Designing a minibinder against a Listeria bacteriocin immunity protein

The target is a bacteriocin immunity protein from Listeria.

Target sequence: MDLSYYNTKAQLKAATPIITLLAQNLVEENTFGLKKILIAWIDEIELDQKSAISLNELILAISNYLVKNQIRLTKENAILLKKLFEPVCAPI

Starting binder sequence: MSLKEEIAKTFEQIDENLEYFMEELEDGAAVTIANWIASIVGAFLAKGGEKVKPYVIEALKKLIKRVEKRPSEYDELAEKLKKLLKEVQ

A model of the two together, with the target as the first chain:
């Protein structure tokens, strides 16, 4: 079983542009709370203070926000969300 | 929060969001979600070792049972999660 729980610099480097684009594309008022969550995550990574935020936890935070607020992503943003799974997934 | 509690909470959150992810990820959703869950399982086992393995197995079994009660479009996900469970055990 491959273990990919740690957020290597490569995984974070691959995920950051995707999260940045998603944050930039969240322009509707009902998504601004999500935008703030994404920006905070990017700021923590850029400061290199801790490798504490699991990318898996961020994905769950995104989905929880969207479900609780009954938000459907645009097609472009749904594609970006799907791309986030590429840096987190490991071969089984 | 203890690692046991983190495992239980994480799997409950996965279950609560499954319908959303299945719909939003469209084609290939079952494969993507199964691989994501495998990554989460691996992370917990690496962090907690053999001490947490029973809690991961329990959480995964519970999730599989719930997925099996969902409509047939979840059958592929259920199959992949059962395969993951065998690999963990």
């Amino acid at each position: 079983m491959d273990l990919s729980y740690y957020n290597t610099k490569a995984q974070l480097k691959a995920a950051t542009p995707i999260i940045t684009l998603l944050a930039q594309n969240l322009v509707e008022e009902n998504t601004f709370g999500l935008k703030k969550i994404l920006i905070a995550w990017i700021d923590e990574i850029e400061l290199d203070q801790k490798s504490a935020i699991s990318l898996n936890e961020l994905i769950l935070a995104i989905s929880n926000y969207l479900v609780k607020n009954q938000i459907r992503l645009t097609k472009e943003n749904a594609i970006l969300l799907k791309k986030l799974f590429e840096p987190v997934c490991a071969p089984i | 929060m203890s690692l046991k509690e983190e495992i239980a909470k994480t799997f409950e959150q996965i279950d609560e969001n499954l319908e959303y992810f299945m719909e939003e990820l469209e084609d290939g959703a079952a494969v993507t979600i199964a691989n994501w869950i495998a990554s989460i399982v691996g992370a917990f086992l690496a962090k907690g070792g053999e001490k947490v393995k029973p809690y991961v197995i329990e959480a995964l079994k519970k999730l599989i049972k719930r997925v099996e009660k969902r409509p047939s479009e979840y059958d592929e996900l259920a199959e992949k999660l059962k395969k993951l469970l065998k690999e963990v055990q």

All structures and binding outcomes described here come from computation, and none has been measured.

1. The mutation T10E, in the binder's first helix, leaves predicted binding essentially unchanged. Thr10 only grazes the target's Leu60. The longer glutamate rests against that leucine but brings its negative charge near the target's Glu57, and the salt bridge from binder Glu23 to target Arg72 disappears. The gain and the costs may cancel. The starting design remains the best design so far.

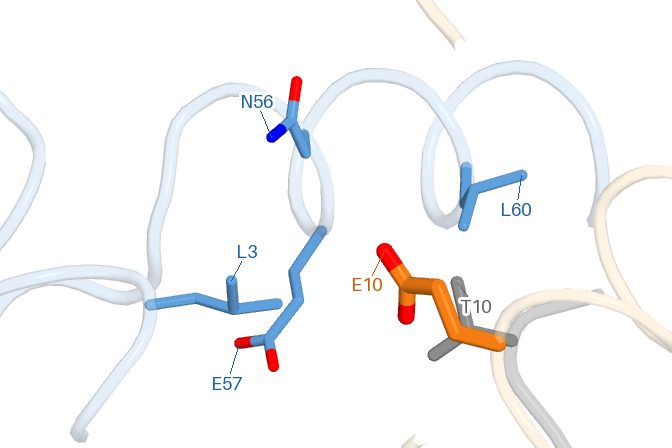
T10E near target Leu3, Asn56, Glu57 and Leu60, with the old side chain in gray, the new one in orange and target residues in blue. The close-ups each come from a single predicted structure, whose polar contacts are dashed; the text goes by what most predictions agree on, which may be fewer bonds.

2. F21L, also in the first helix, is predicted to strengthen binding greatly. Phe21 lies against the target's Ile59, Ser63 and Phe85, whereas leucine keeps only Ser63. Nearby, binder Asn17 gains packing against target Asn64. The contacts alone do not explain so large a gain, though a smaller hydrophobic side chain may let the helices settle together more comfortably. Leu21 is carried forward.

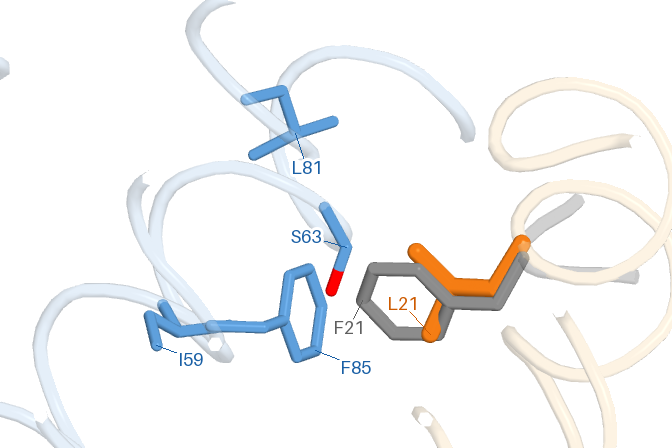
F21L among target Ile59, Ser63, Leu81 and Phe85.

3. This step pairs Q13E with E24A in the first helix, and predicted binding is about the same. Glu13 stays against the target's Leu60 and adds a hydrogen bond to its Asn64. Ala24 gives up the salt bridge to target Arg72 and just brushes Ala78, while binder Tyr20 gains a hydrogen bond to the backbone of target Ile71. The mutations could be individually neutral or could offset each other. Neither is kept.

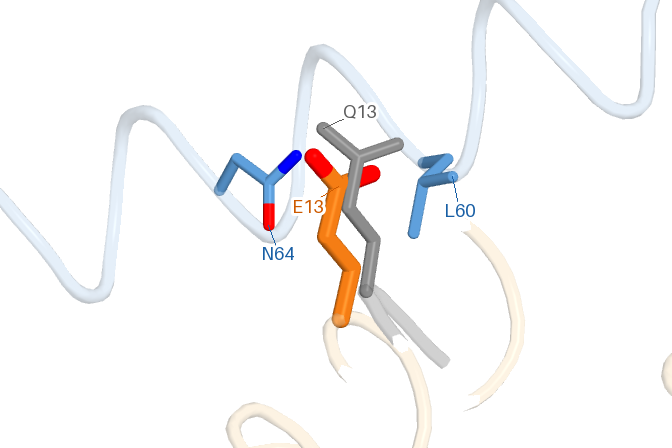
Q13E beside target Leu60 and Asn64.

4. With L25S, near the end of the first helix, the modelled interface deteriorates sharply. Serine preserves the backbone hydrogen bond to the target's Lys82 but loses leucine's packing against Lys82 and Phe85. The binder shifts, its Leu21 leaves target Ser63, and its Glu23 and Glu24 lose their salt bridges to target Arg72. A small polar group probably cannot anchor the helix on this nonpolar patch. Leu25 stays.

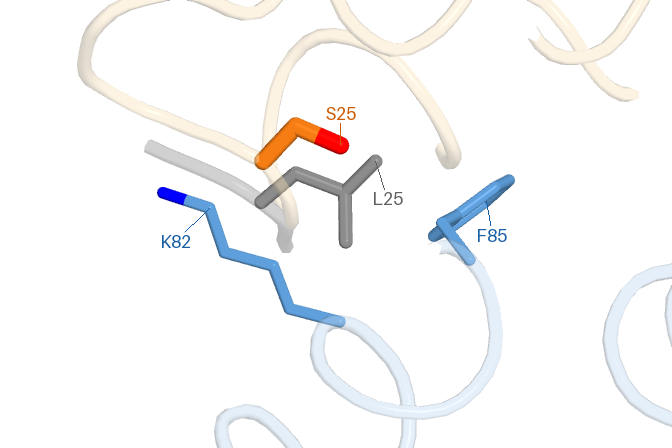
L25S with target Lys82 and Phe85.

5. E24W is computed to be unfavorable. The binder trades its Glu24 salt bridge with target Arg72 for an indole ring lying against the target's Ser63, Leu66 and Leu81. Along the same helix, binder Asn17, Tyr20 and Leu21 lose packing against target Asn64, Leu66 and Ser63, respectively. The bulky ring appears to make its contacts by displacing its neighbors, and the mutation is dropped.

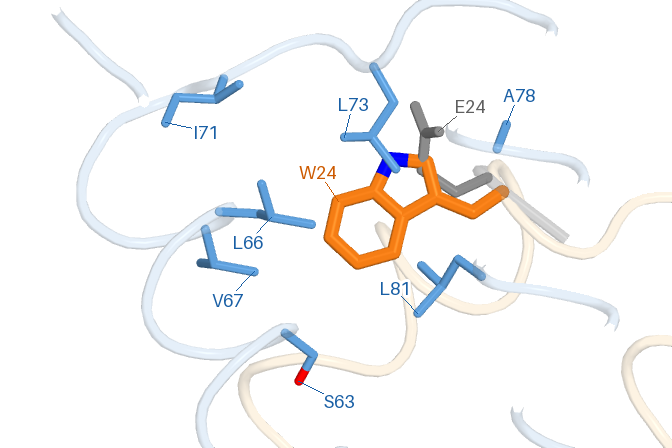
E24W among target residues including Ser63, Leu66, Ala78 and Leu81.

6. With E24T at the same position, the modelled interface improves. Threonine sits against the target's Ala78, and the salt bridges from binder positions 23 and 24 to target Arg72 are lost. Binder Asn17 now reaches target Val67, and binder Tyr20 hydrogen-bonds to the backbone of target Ile71. Threonine plausibly fills a space that alanine hardly reaches and tryptophan overfills. Thr24 joins Leu21 in the best design so far.

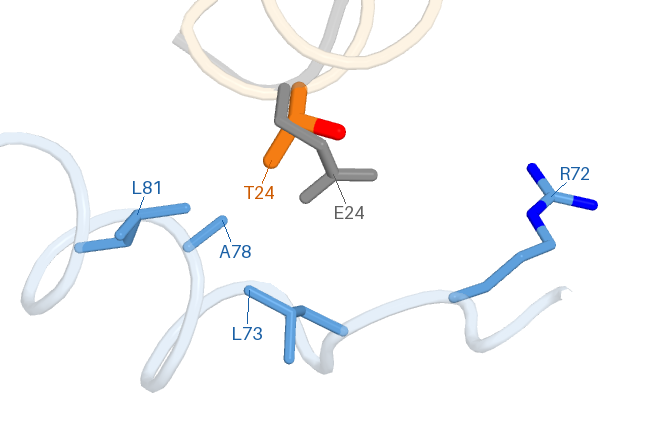
E24T near target Arg72, Leu73, Ala78 and Leu81.

7. I14K, in the first helix, is predicted to weaken binding severely. Ile14 has only a glancing contact with the target's Leu60, and lysine finds no lasting partner. However, binder Asn17 loses both its hydrogen bond and its packing with target Ser63. Isoleucine may support the interface indirectly, holding the helix in place from a site that tolerates charge poorly. Ile14 is retained.

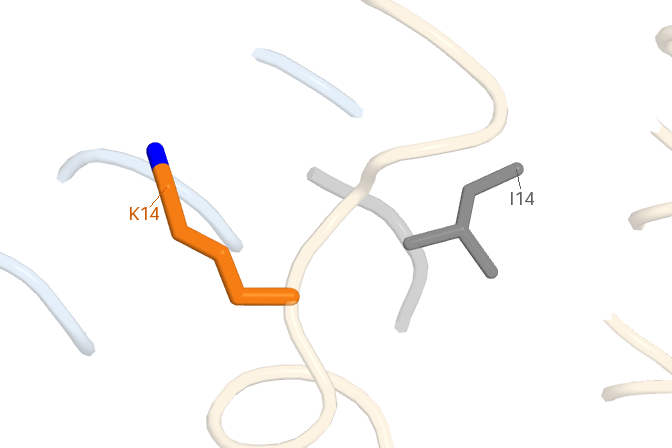
I14K, with the old binder superimposed on the new pose and no target residue near enough to draw.

8. After E6F, early in the first helix, predicted binding is effectively unchanged. Glu6 has no persistent contact with the target, and phenylalanine merely skims the target's Glu57. An aromatic ring presumably has little to offer without a nonpolar surface to cover. The mutation is not kept.

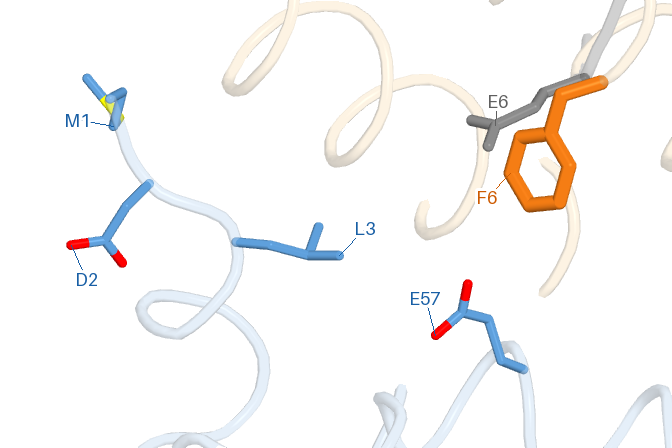
E6F near target Met1, Asp2, Leu3 and Glu57.

9. W36Y, in the binder's second helix, is computed to be roughly neutral. Trp36 hydrogen-bonds to the target's Asn56 and covers Ile59, Leu60 and Phe85. Tyrosine lies against Asn56, Ile59 and Phe85 and hydrogen-bonds to the target backbone at Asn56 and Leu60. Meanwhile, target Ser63 loses its hydrogen bond with binder Asn17 and its packing with binder Leu21. Either aromatic side chain seems workable here, and Trp36 stays.

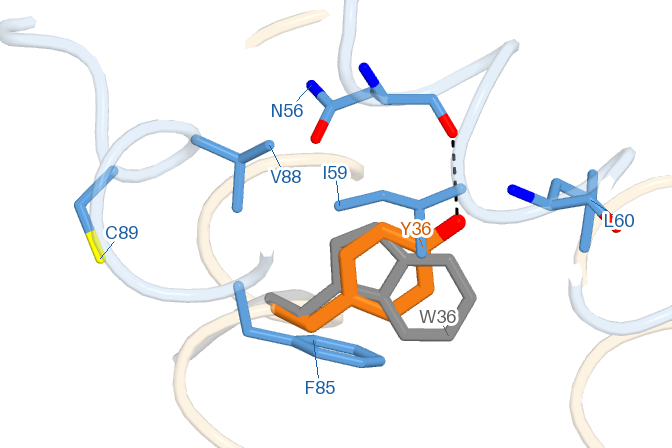
W36Y among target Asn56, Ile59, Leu60, Phe85, Val88 and Cys89.

10. Y20W, in the first helix, is far inferior by the score. Tyr20 rests on the target's Leu66 and Val67 and hydrogen-bonds to the backbone of Ile71. Tryptophan loses that bond while spreading onto target Ser63, Leu73 and Leu81 as well. Binder Thr10 gains contact with target Leu60, but binder Leu21 and Thr24 come away from target Ser63 and Ala78. As in step 5, a larger ring seems to crowd its neighbors. Tyr20 is retained.

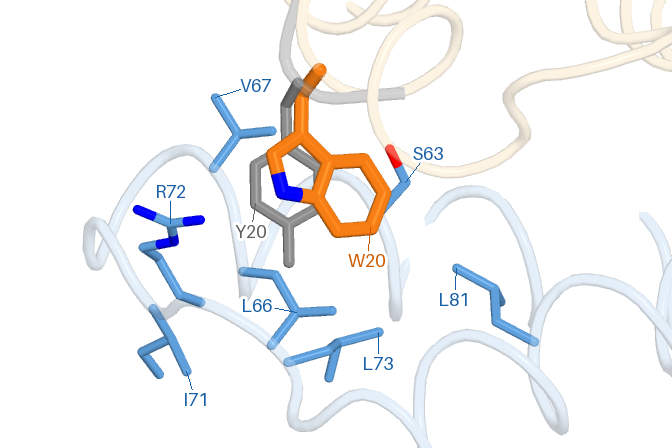
Y20W among target residues including Ser63, Leu66, Val67, Ile71, Leu73 and Leu81.

11. I40V, in the second helix, makes no appreciable difference to predicted binding. Both side chains are branched and hydrophobic, and both lean on the target's Asn56, so isoleucine's extra carbon appears dispensable. The best design so far keeps Ile40.

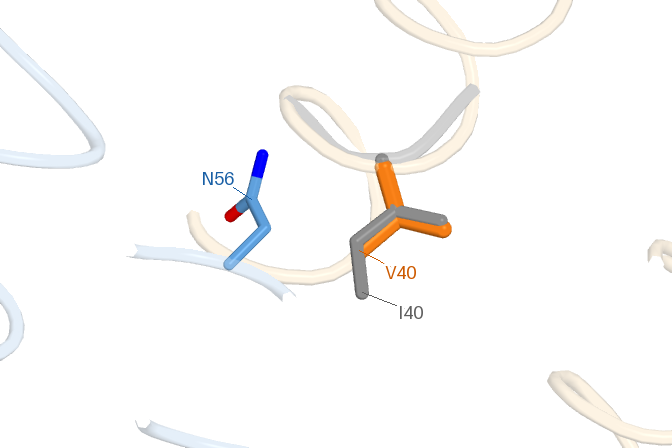
I40V beside target Asn56.

12. This step tests Q13E alone, and predicted binding is about unchanged. Gln13 lies against the target's Leu60 and Asn64. Glutamate keeps the Leu60 contact and meets Asn64 through a hydrogen bond. Such a bond may gain little because both partners must give up bonds to water, which is also consistent with step 3. Gln13 stays.

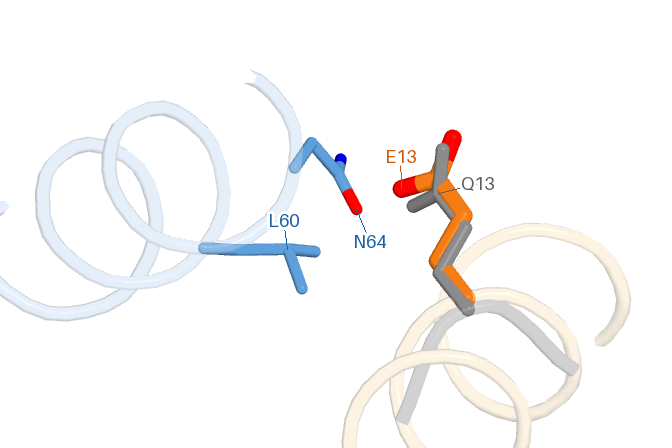
Q13E with target Leu60 and Asn64.

13. With K47R, in the second helix, the modelled interface neither improves nor deteriorates. The mutation conserves the positive charge, and neither side chain holds a stable contact with the target in this comparison. It is not carried forward.

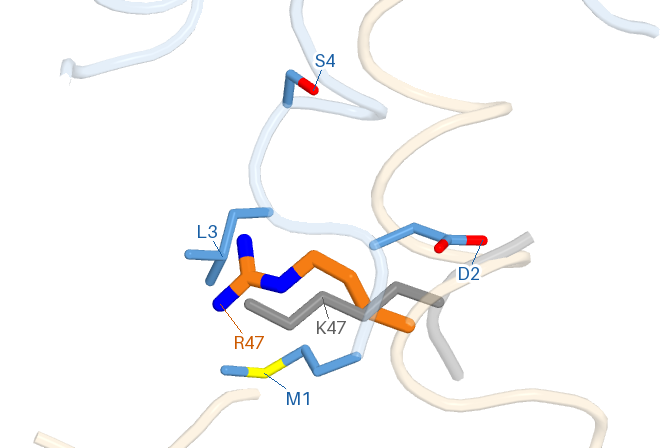
K47R near target Met1, Asp2, Leu3 and Ser4.

14. After Y20N, predicted binding is reduced. Asparagine still touches the target's Val67 and forms a hydrogen bond to Ser63, but it reaches neither Leu66 nor the Ile71 backbone. Binder Asn17 gains a hydrogen bond to the backbone of target Asn64 while losing contact with Val67. Together with step 10, this suggests that tyrosine has a suitable ring size and a well-placed hydroxyl group for the site. Tyr20 stays.

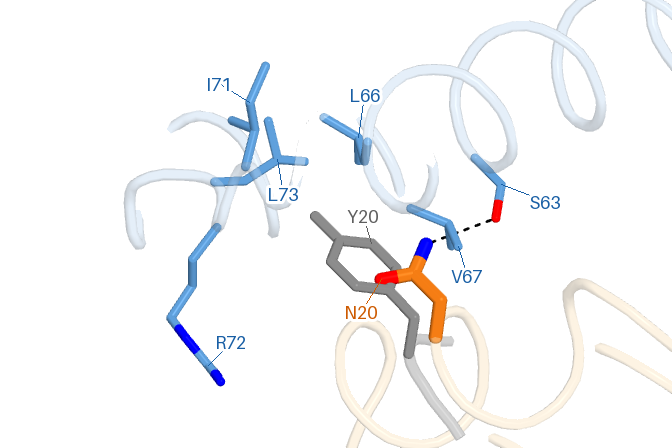
Y20N among target Ser63, Leu66, Val67, Ile71, Arg72 and Leu73.

15. F44V, in the second helix, is about level with the best design so far by the score. Phe44 only grazes the target's Leu3, whereas valine settles against it, and binder Glu23 regains its salt bridge with target Arg72. These contacts with target loops apparently add little, and the mutation is set aside.

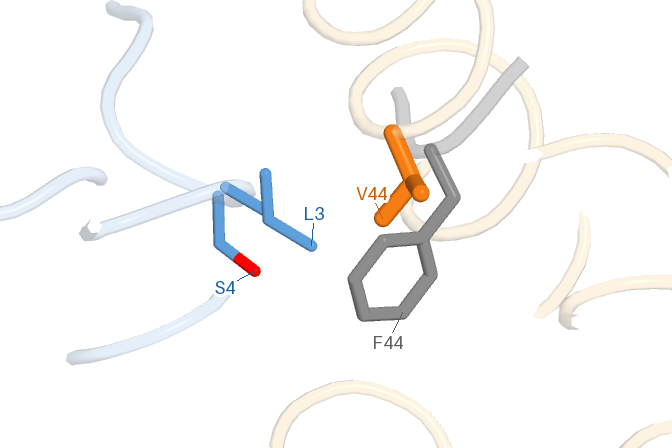
F44V beside target Leu3 and Ser4.

16. L25Y is computed to be strongly unfavorable. Tyrosine keeps leucine's contacts with the target's Lys82 and Phe85 and adds Leu81, but the backbone hydrogen bond to Lys82 is lost and the binder moves. Binder Ser39 picks up target Tyr6, while binder Asn17 and Leu21 separate from target Val67 and Ser63. Given step 4, the site seems to need nonpolar bulk of about leucine's size. Leu25 is retained.

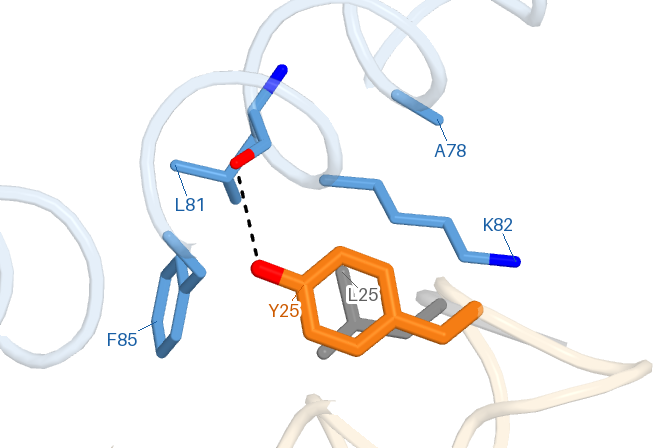
L25Y among target Ala78, Leu81, Lys82 and Phe85.

17. E16M, in the first helix, leaves predicted binding much as it was. Glutamate and methionine each make only marginal contact with the target's Val67, so this position probably lies too far toward the rim for added hydrophobicity to matter. Glu16 stays.

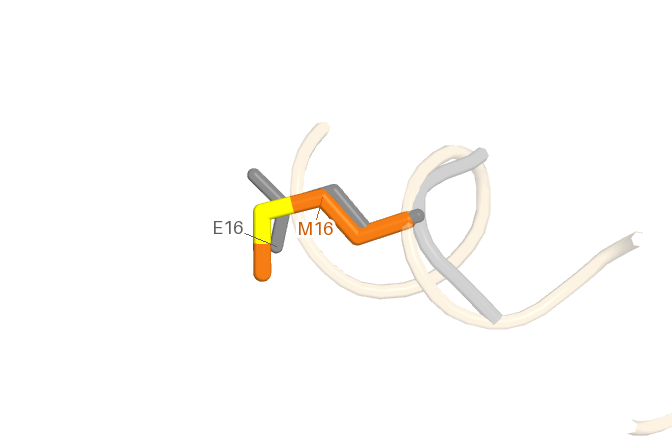
E16M, with no target residue near enough to draw.

18. This step combines T32L and A43E in the second helix, and predicted binding is improved. Leu32 keeps threonine's contact with the target's Phe85 and extends to Lys82. Where Ala43 touches target Tyr5, Glu43 lies against Tyr6 and Asn56 and hydrogen-bonds to Ser54 and Asn56. Binder Thr10 and Leu25 gain packing against target Leu60 and Leu81, and the hydrogen bond from binder Trp36 moves to the backbone of target Asn56. Both nonpolar coverage and polar pairing may contribute, but their effects cannot be separated. Both mutations are kept.

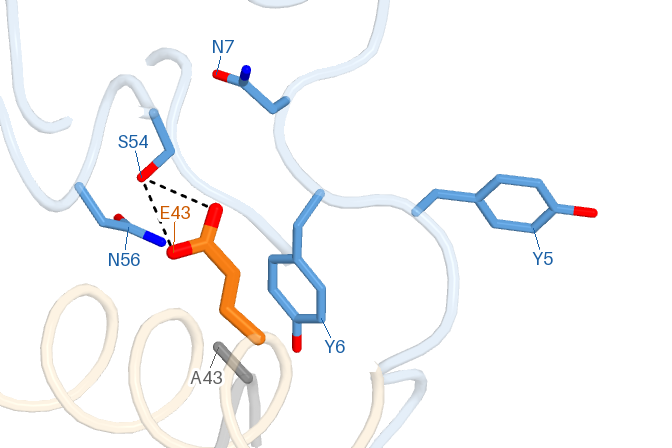
A43E among target Tyr5, Tyr6, Asn7, Ser54 and Asn56.

The best design overall carries F21L, E24T, T32L and A43E. It is far superior to the starting design by the score, and its interface is predicted with confidence.

Final binder sequence: MSLKEEIAKTFEQIDENLEYLMETLEDGAAVLIANWIASIVGEFLAKGGEKVKPYVIEALKKLIKRVEKRPSEYDELAEKLKKLLKEVQ

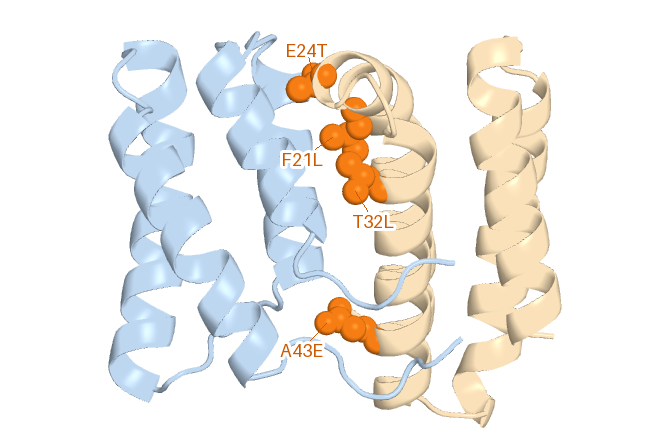
The whole final complex, with the target in pale blue, the binder in pale orange and the side chains that differ from the start as orange spheres.

Against this target, the predictions favor side chains closely matched in size to the helical surface they cover. On the binder's first helix, they favor tyrosine at 20 to span target Leu66 and Val67 and reach the Ile71 backbone, leucine over phenylalanine at 21 beside target Ser63, a compact threonine at 24 against target Ala78, and leucine at 25 on target Lys82 and Phe85. Binder Asn17, never itself varied, supplies hydrogen bonds to target Ser63 and Asn64, and the binder's hydrophobic Ile14 appears to support it.

On the second helix, the predictions accept tryptophan or tyrosine at 36, over target Ile59 and Phe85, and isoleucine or valine at 40. They favor leucine at 32 together with glutamate at 43, the latter hydrogen-bonding to target Ser54 and Asn56. The mutations tried at binder positions 6, 10, 13, 16, 44 and 47 matter little, and salt bridges to target Arg72 appear expendable. The predictions argue against tryptophan at 20 or 24, tyrosine at 25, small polar residues at 20 or 25, and lysine at 14. Extra contacts from a large side chain seem a poor trade when its neighbors lose their own.